The binder covers a largely helical surface of a bacterial methyltransferase domain-containing protein, where nonpolar side chains lie among charged ones, along with the neighboring N-terminal loop. It is a 79-residue minibinder with three helices. All structures and effects described here come from computer prediction, and no binding has been measured.

Target sequence: MPNNQQFKLKTKFIGTRDVHEYRQTIGTWVSELDTVLEIGCEWGTTTVQIAPACSRVVGTDVSANCIDRARREHPECEFAVLDAFDVRAAADLASELDIERFSKIYIDMSGLSGYRSLLDTISLLTMYATVLRPEAIVIKSASLKHFANLCQPWRGHDGVSIKSRRQPAGD

Starting binder sequence: FHKGLEKMSKEELASFFVTLVKMLKNTDDPDMKIESTMGMHAVQKELEKRYDAASGKDKEAYGKILELAAELYKYLLSI

Predicted complex (target, then binder):
């Protein structure tokens, strides 16, 4: 079964409740060798905070107006227009910028905090984890983090061994 | 996934979502990963649109299909 090993997802998911927690993760999850993609950068406020912690960061937003402003206010940083749900465009952006891989992805999109946004959040995580295969994705979603914190996994520690013949992060 | 999705029945949309999940699971090809994940998202958005507009048994049926989609996403992210 060639290539089944390559499908195994090793991406870590870091859920954060708000922009304060989201930015706070930079000190833990971003290192000097990282190339970082930020999705939903608006005017680039977080992008510029990521920049000194890593080798390269690209801030993106679907709004060309936001990107125009980000470039004017932060000419030292890289920005691009990107629709987050167009993962082909995200992959193409890496190629256009001669980036082999985004090792970390930061996602801060409006609308990911509500009840309906959980499916959009999961869809984004699926797209980016399977297509770009970063080491970690940091995402701002209050609903994702709150539900995860409220859950007590039944046999979560034992469940890995009881997991219905499915390997962790495996096929 | 444009106009084709709007013409599919709820059963066809559910089946197509499952097909896309199988394609994603069984491919190493980056283009296939891109197309299957973007297709899954497009089907999800069409189902949500129909769910919002529906009532009664139709709304219940679309809700169950969306639950299936969530479980299949979770399956993909868990393995």
């Amino acid at each position: 079964m060639p290539n089944n090993q390559q499908f195994k997802l090793k991406t870590k998911f870091i859920g954060t409740r708000d922009v304060h927690e989201y930015r706070q993760t930079i000190g833990t999850w971003v290192s000097e060798l990282d190339t970082v993609l930020e999705i939903g950068c608006e005017w680039g406020t977080t992008t510029v905070q990521i920049a000194p912690a890593c080798s390269r960061v690209v801030g993106t937003d679907v709004s060309a107006n936001c990107i125009d402003r980000a470039r004017r206010e932060h000419p030292e940083c890289e920005f691009a227009v990107l629709d987050a749900f167009d993962v082909r465009a995200a992959a193409d952006l890496a190629s256009e910028l001669d980036i082999e891989r985004f090792s970390k992805i930061y996602i801060d999109m409006s609308g990911l905090s509500g009840y309906r946004s959980l499916l959009d959040t999961i869809s984004l995580l699926t797209m980016y984890a399977t297509v770009l295969r970063p080491e970690a994705i940091v995402i701002k979603s209050a609903s994702l983090k709150h539900f995860a914190n409220l859950c007590q996994p039944w046999r979560g520690h034992d469940g890995v061994s009881i997991k219905s013949r499915r390997q962790p992060a495996g096929d | 996934f444009h106009k084709g999705l709007e013409k599919m029945s709820k059963e066809e949309l559910a089946s197509f979502f499952v097909t896309l999940v199988k394609m994603l699971k069984n491919t190493d090809d980056p283009d296939m990963k891109i197309e299957s994940t973007m297709g899954m998202h497009a089907v999800q958005k069409e189902l949500e649109k129909r769910y919002d507009a529906a009532s009664g048994k139709d709304k219940e049926a679309y809700g169950k299909i969306l639950e299936l989609a969530a479980e299949l996403y979770k399956y993909l992210l868990s393995i």

Each mutant is compared with the parent sequence, the best design so far, and its replacements carry forward only after a predicted gain. Replaced residues always belong to the binder, and the residues they touch belong to the target.

## Mutant 1

In helix 2, Thr37 rests on Met127, while His41 touches Phe85 and Met127 and hydrogen-bonds to Ser123. The terminal Ile79 meets Phe7. What follows from combining Thr37 to Val, His41 to Ile and Ile79 to Asn?

Result: Predicted affinity is lower, and no reliable bound arrangement emerges. Losing the histidine's hydrogen bond may contribute, but the three effects cannot be separated.

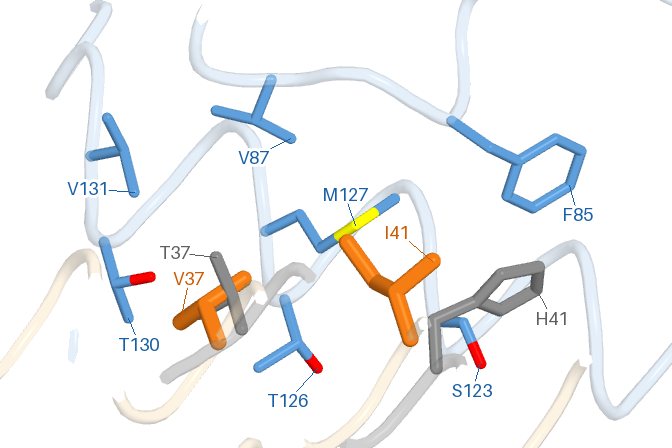
His41 to Ile and Thr37 to Val are shown near Phe85, Ser123 and Met127, with old side chains gray, new ones orange and target residues blue. The close-ups each come from a single predicted structure, whose polar contacts are dashed; the description keeps to bonds found in a majority of the models.

## Mutant 2

Lys25 in helix 1 lies against Phe7 of the target's N-terminal loop. What does Lys25 to Leu do?

Result: Predicted binding is essentially unchanged. Leucine also touches Phe7, perhaps simply standing in for the hydrocarbon part of lysine.

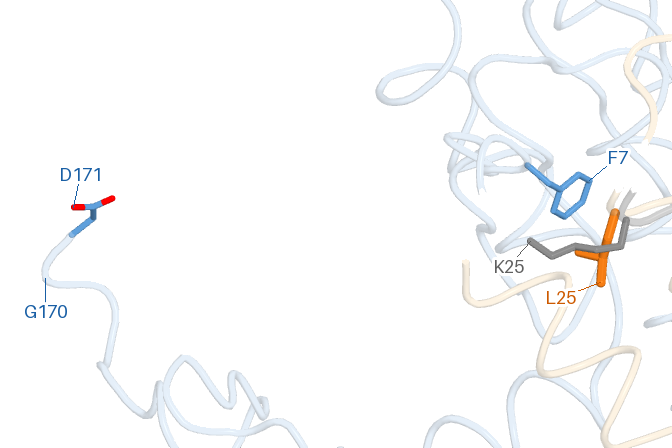
Lys25 to Leu is shown with target Phe7, Gly170 and Asp171.

## Mutant 3

Leu77 in helix 3 nestles among Phe13, Leu125 and Thr126. How does Leu77 to Glu fare?

Result: The replacement is computed to be unfavorable, and the binder cannot be placed with confidence. This mostly nonpolar pocket probably makes burying a charge costly.

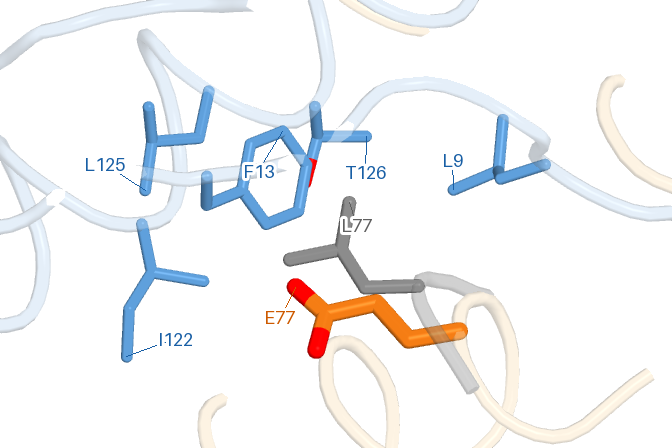
Leu77 to Glu appears beside target Phe13, Leu125 and Thr126.

## Mutant 4

Ile79, at the end of the chain, contacts Phe7. Does Ile79 to Leu matter?

Result: The predicted effect is neutral. Leucine makes no consistent target contact, suggesting that the isoleucine's packing contributes little.

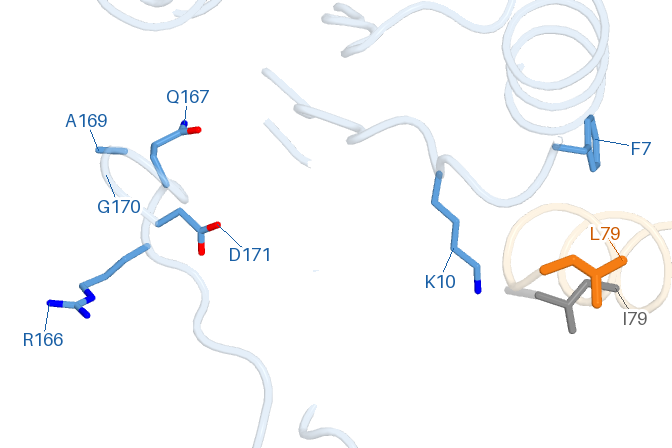
Ile79 to Leu is drawn with target Phe7, Lys10 and Arg166.

## Mutant 5

Leu76 in helix 3 also leans on Phe7. What is the effect of Leu76 to Ile?

Result: It is predicted to boost binding and enters the parent sequence. Isoleucine keeps Phe7 and adds Thr126. Branching closer to the backbone may let it bridge the target's loop and helix.

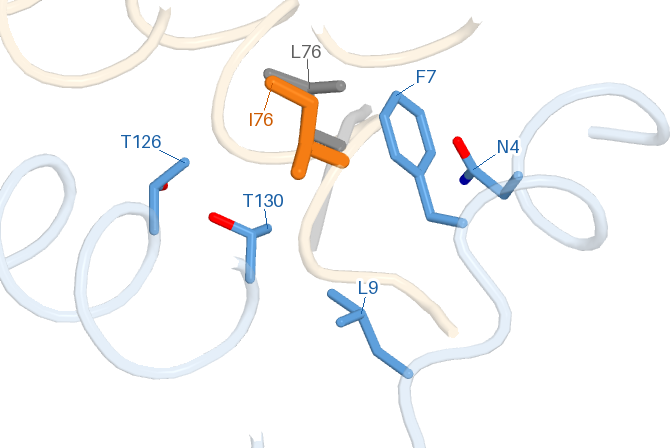
Leu76 to Ile is shown near target Phe7, Leu9 and Thr126.

## Mutant 6

Pro30, early in helix 2, has no regular partner on the target. What happens with Pro30 to Val?

Result: There is a predicted gain, and Val30 is kept. It only grazes Val131, so contacts hardly explain the outcome; a change in the local backbone is one possibility.

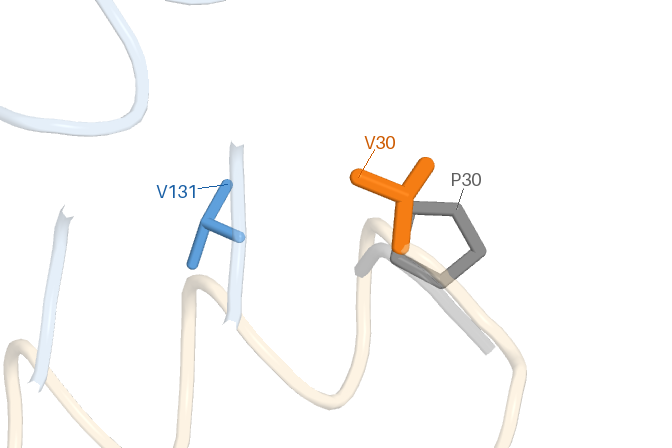
Pro30 to Val appears with target Val131.

## Mutant 7

Lys25 still rests on Phe7. How does Lys25 to Arg compare?

Result: Predicted affinity stays about level. Arginine retains Phe7 and hydrogen-bonds to Gln6, but that bond may gain little over bonding to water.

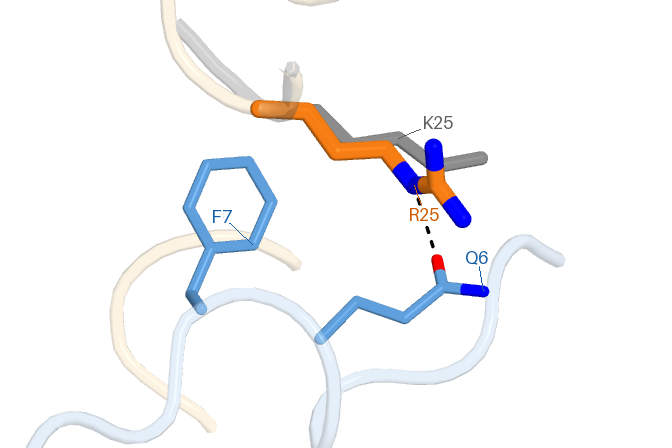
Lys25 to Arg is drawn beside target Gln6 and Phe7.

## Mutant 8

Ala14 in helix 1 makes no sustained contact with the target. What comes of Ala14 to Val?

Result: The replacement is computed to be neutral. Valine likewise finds no partner, presumably because it lies too far from the interface.

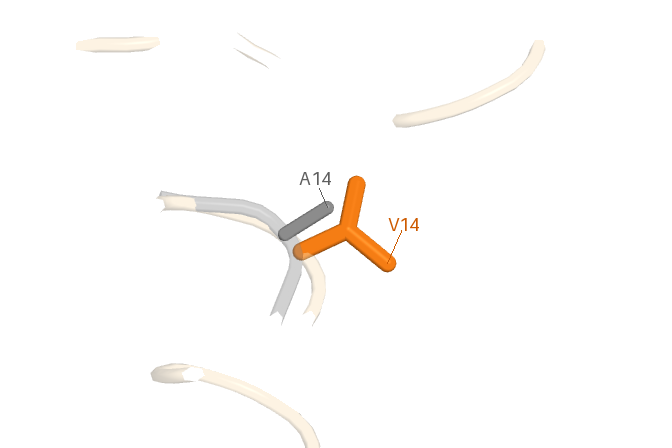
Ala14 to Val is shown with no target residue near enough to draw.

## Mutant 9

Tyr73 in helix 3 spans Leu119, Ile122, Ser123 and Thr126, with a hydrogen bond to Ser123. What does Tyr73 to Ala do?

Result: It is predicted to diminish binding. Alanine merely brushes Ile122 and Thr126, and the hydrogen bond disappears. Elsewhere, binder Glu48 gains contact with target Leu119, while binder Leu24 and Lys25 lose target Phe7. The ring probably both covers the target helix and helps seat the binder.

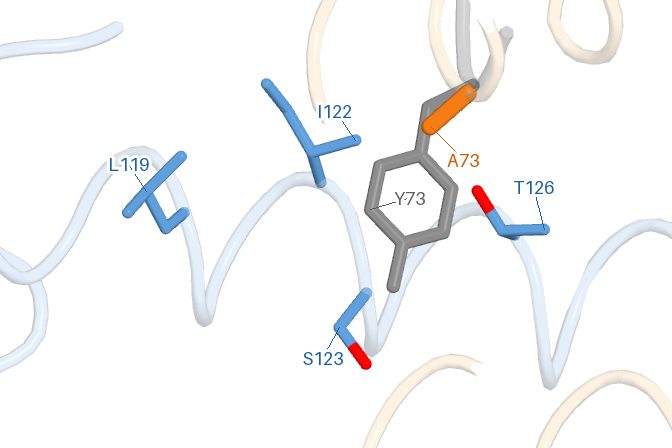
Tyr73 to Ala appears with target Leu119, Ile122, Ser123 and Thr126.

## Mutant 10

Ile76 touches both Phe7 and Thr126. How does Ile76 to Val turn out?

Result: The predicted effect is negative. Valine holds Thr126 but loses Phe7. It shares isoleucine's branching, yet with one carbon fewer it seems too short to reach both.

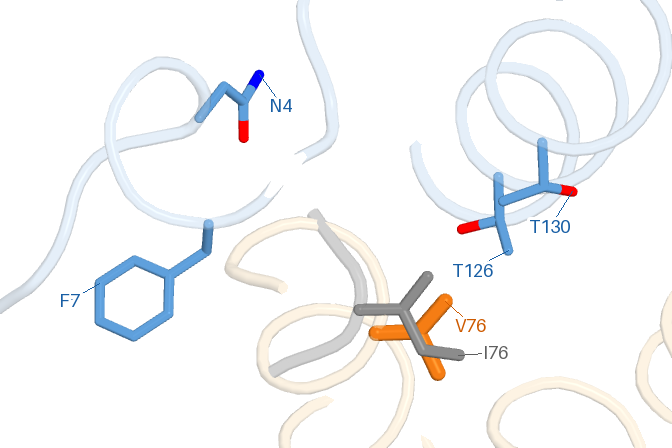
Ile76 to Val is shown near target Phe7, Thr126 and Thr130.

## Mutant 11

Val21 in helix 1 skims Phe7, Tyr73 covers the helix around Ser123, and Ile76 contacts Phe7 and Thr126. What happens when Val21 to Phe, Tyr73 to Thr and Ile76 to Leu come together?

Result: A large predicted loss follows, with no dependable model of the complex. Removing the tyrosine ring and restoring Leu76 are plausible causes given mutants 9 and 5, but neither their shares nor that of binder Phe21 can be assigned.

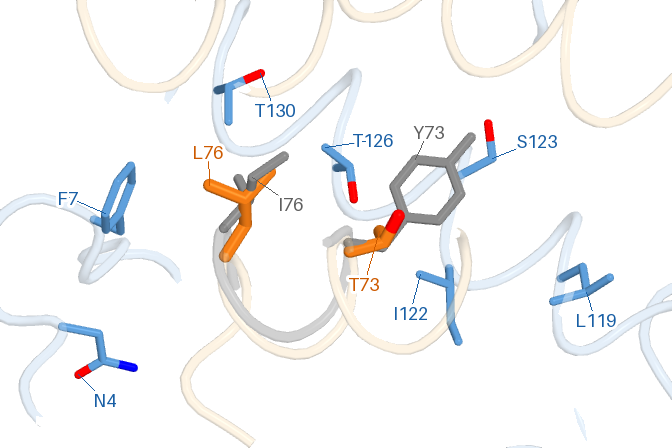
Tyr73 to Thr and Ile76 to Leu are drawn with target Phe7, Ile122, Ser123 and Thr126.

## Mutant 12

Leu77 sits against Phe13, Leu125 and Thr126. What is the effect of Leu77 to Gly?

Result: Predicted affinity is much lower. Glycine makes only a glancing contact with Leu9, and binder Leu24 loses target Phe7. The pocket is probably left empty, and glycine may also loosen the helix. Together with the glutamate mutant, this points to a need for nonpolar bulk.

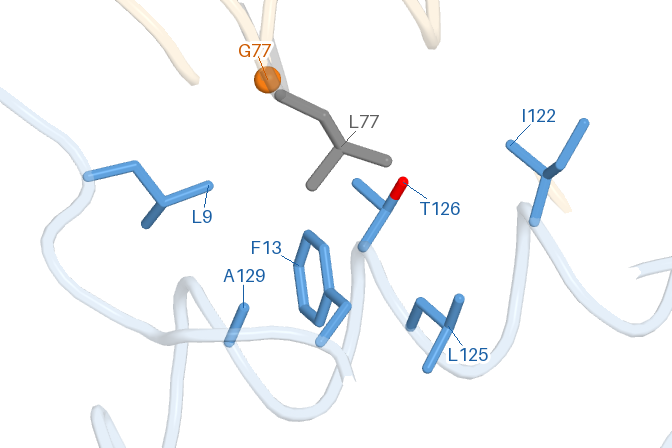
Leu77 to Gly appears among target Leu9, Phe13, Leu125 and Thr126.

## Mutant 13

Gln44 in helix 2 lies on Leu119 and hydrogen-bonds to Asp120. How does Gln44 to Arg fare?

Result: It is computed to be strongly unfavorable, and the binder's placement becomes uncertain. Arginine could in principle pair with Asp120, but it may be too long for the space or be repelled by the target's nearby Arg116.

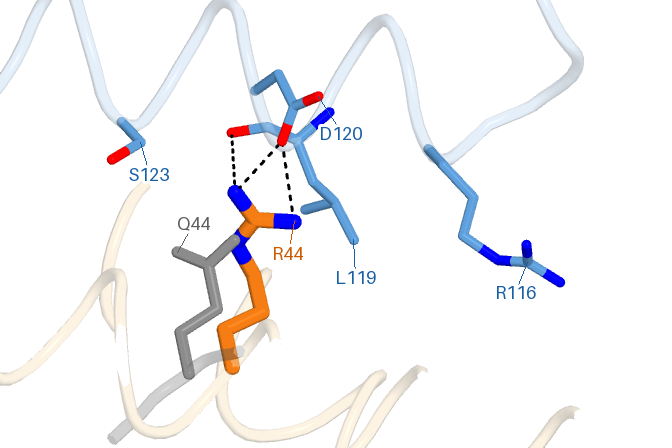
Gln44 to Arg is shown with target Arg116, Leu119 and Asp120.

## Mutant 14

Glu35 in helix 2 forms a salt bridge with Arg88. In the current parent sequence, neither Lys74 in helix 3 nor Ile79 keeps a target contact. What follows from Glu35 to Asp, Lys74 to Ile and Ile79 to Gln?

Result: The predicted effect is positive, and all three carry forward. Asp35 preserves the salt bridge, Ile74 settles against Ile122, and Gln79 lightly touches Phe7, Lys8 and Leu9. The added nonpolar packing could help, but no replacement can be credited individually.

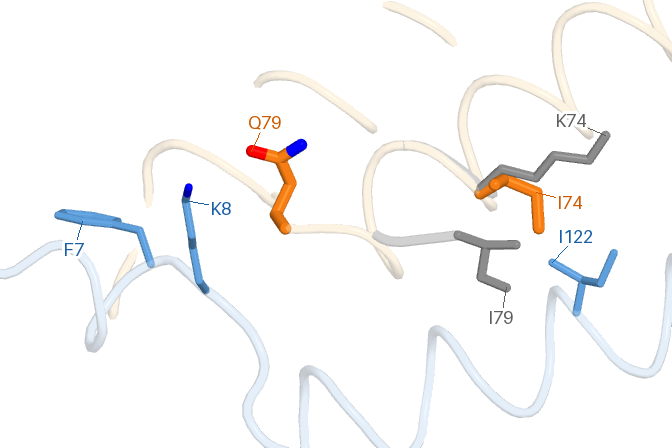
Ile79 to Gln and Lys74 to Ile appear near target Phe7, Lys8 and Ile122, with the old binder overlaid on the new pose.

## Mutant 15

Lys25 now only just reaches Phe7. What does Lys25 to Met do?

Result: Predicted affinity is higher, and Met25 is retained. It makes fuller contact with Phe7, and its flexible, sulfur-containing chain may fit the ring especially well. Leucine and arginine also touch Phe7 without a predicted gain, though in earlier parent sequences, so either shape or context could account for the difference.

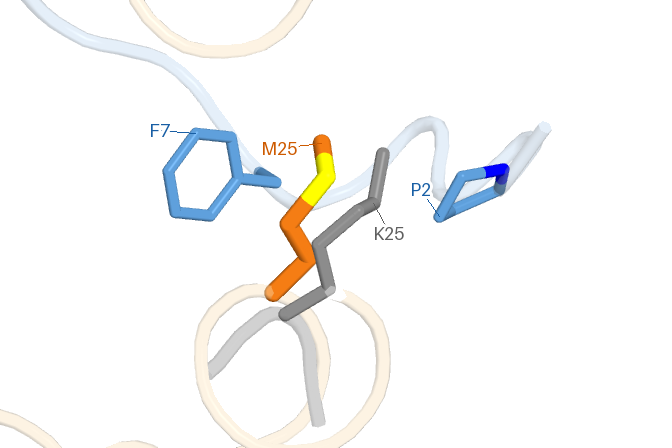
Lys25 to Met is drawn beside target Pro2 and Phe7.

## The final design

Mutant 15 is the best overall, with a large predicted gain over the start. It carries Lys25 to Met, Pro30 to Val, Glu35 to Asp, Lys74 to Ile, Leu76 to Ile and Ile79 to Gln.

Final binder sequence: FHKGLEKMSKEELASFFVTLVKMLMNTDDVDMKIDSTMGMHAVQKELEKRYDAASGKDKEAYGKILELAAELYIYILSQ

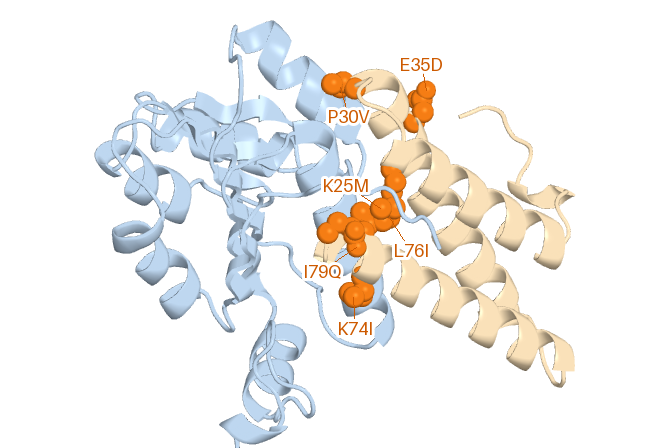
The whole final complex is shown with the target pale blue, the binder pale orange and side chains that differ from the start as orange spheres.

## What this target wants

The predictions favor well-fitted, largely nonpolar side chains on binder helix 3: tyrosine at 73 across the target helix around Ser123, isoleucine at 76 between target Phe7 and Thr126, and leucine at 77 beside target Phe13 and Leu125. They also favor methionine at binder position 25, valine at 30, and Asp35, Ile74 and Gln79 as a set.

Binder helix 2 supplies much of the modelled polar pairing. Its His41 and Gln44 hydrogen-bond to target Ser123 and Asp120, respectively. Salt bridges join binder Asp31 and Asp35 to target Arg88, binder Lys45 to target Asp120, and binder Asp52 to target Arg116, although no mutant tests removing those charges.

The predictions argue against glutamate or glycine at binder position 77, trimming the ring at 73, shortening the isoleucine at 76, and arginine at 44. Valine at 14 and leucine at 79 make little computed difference.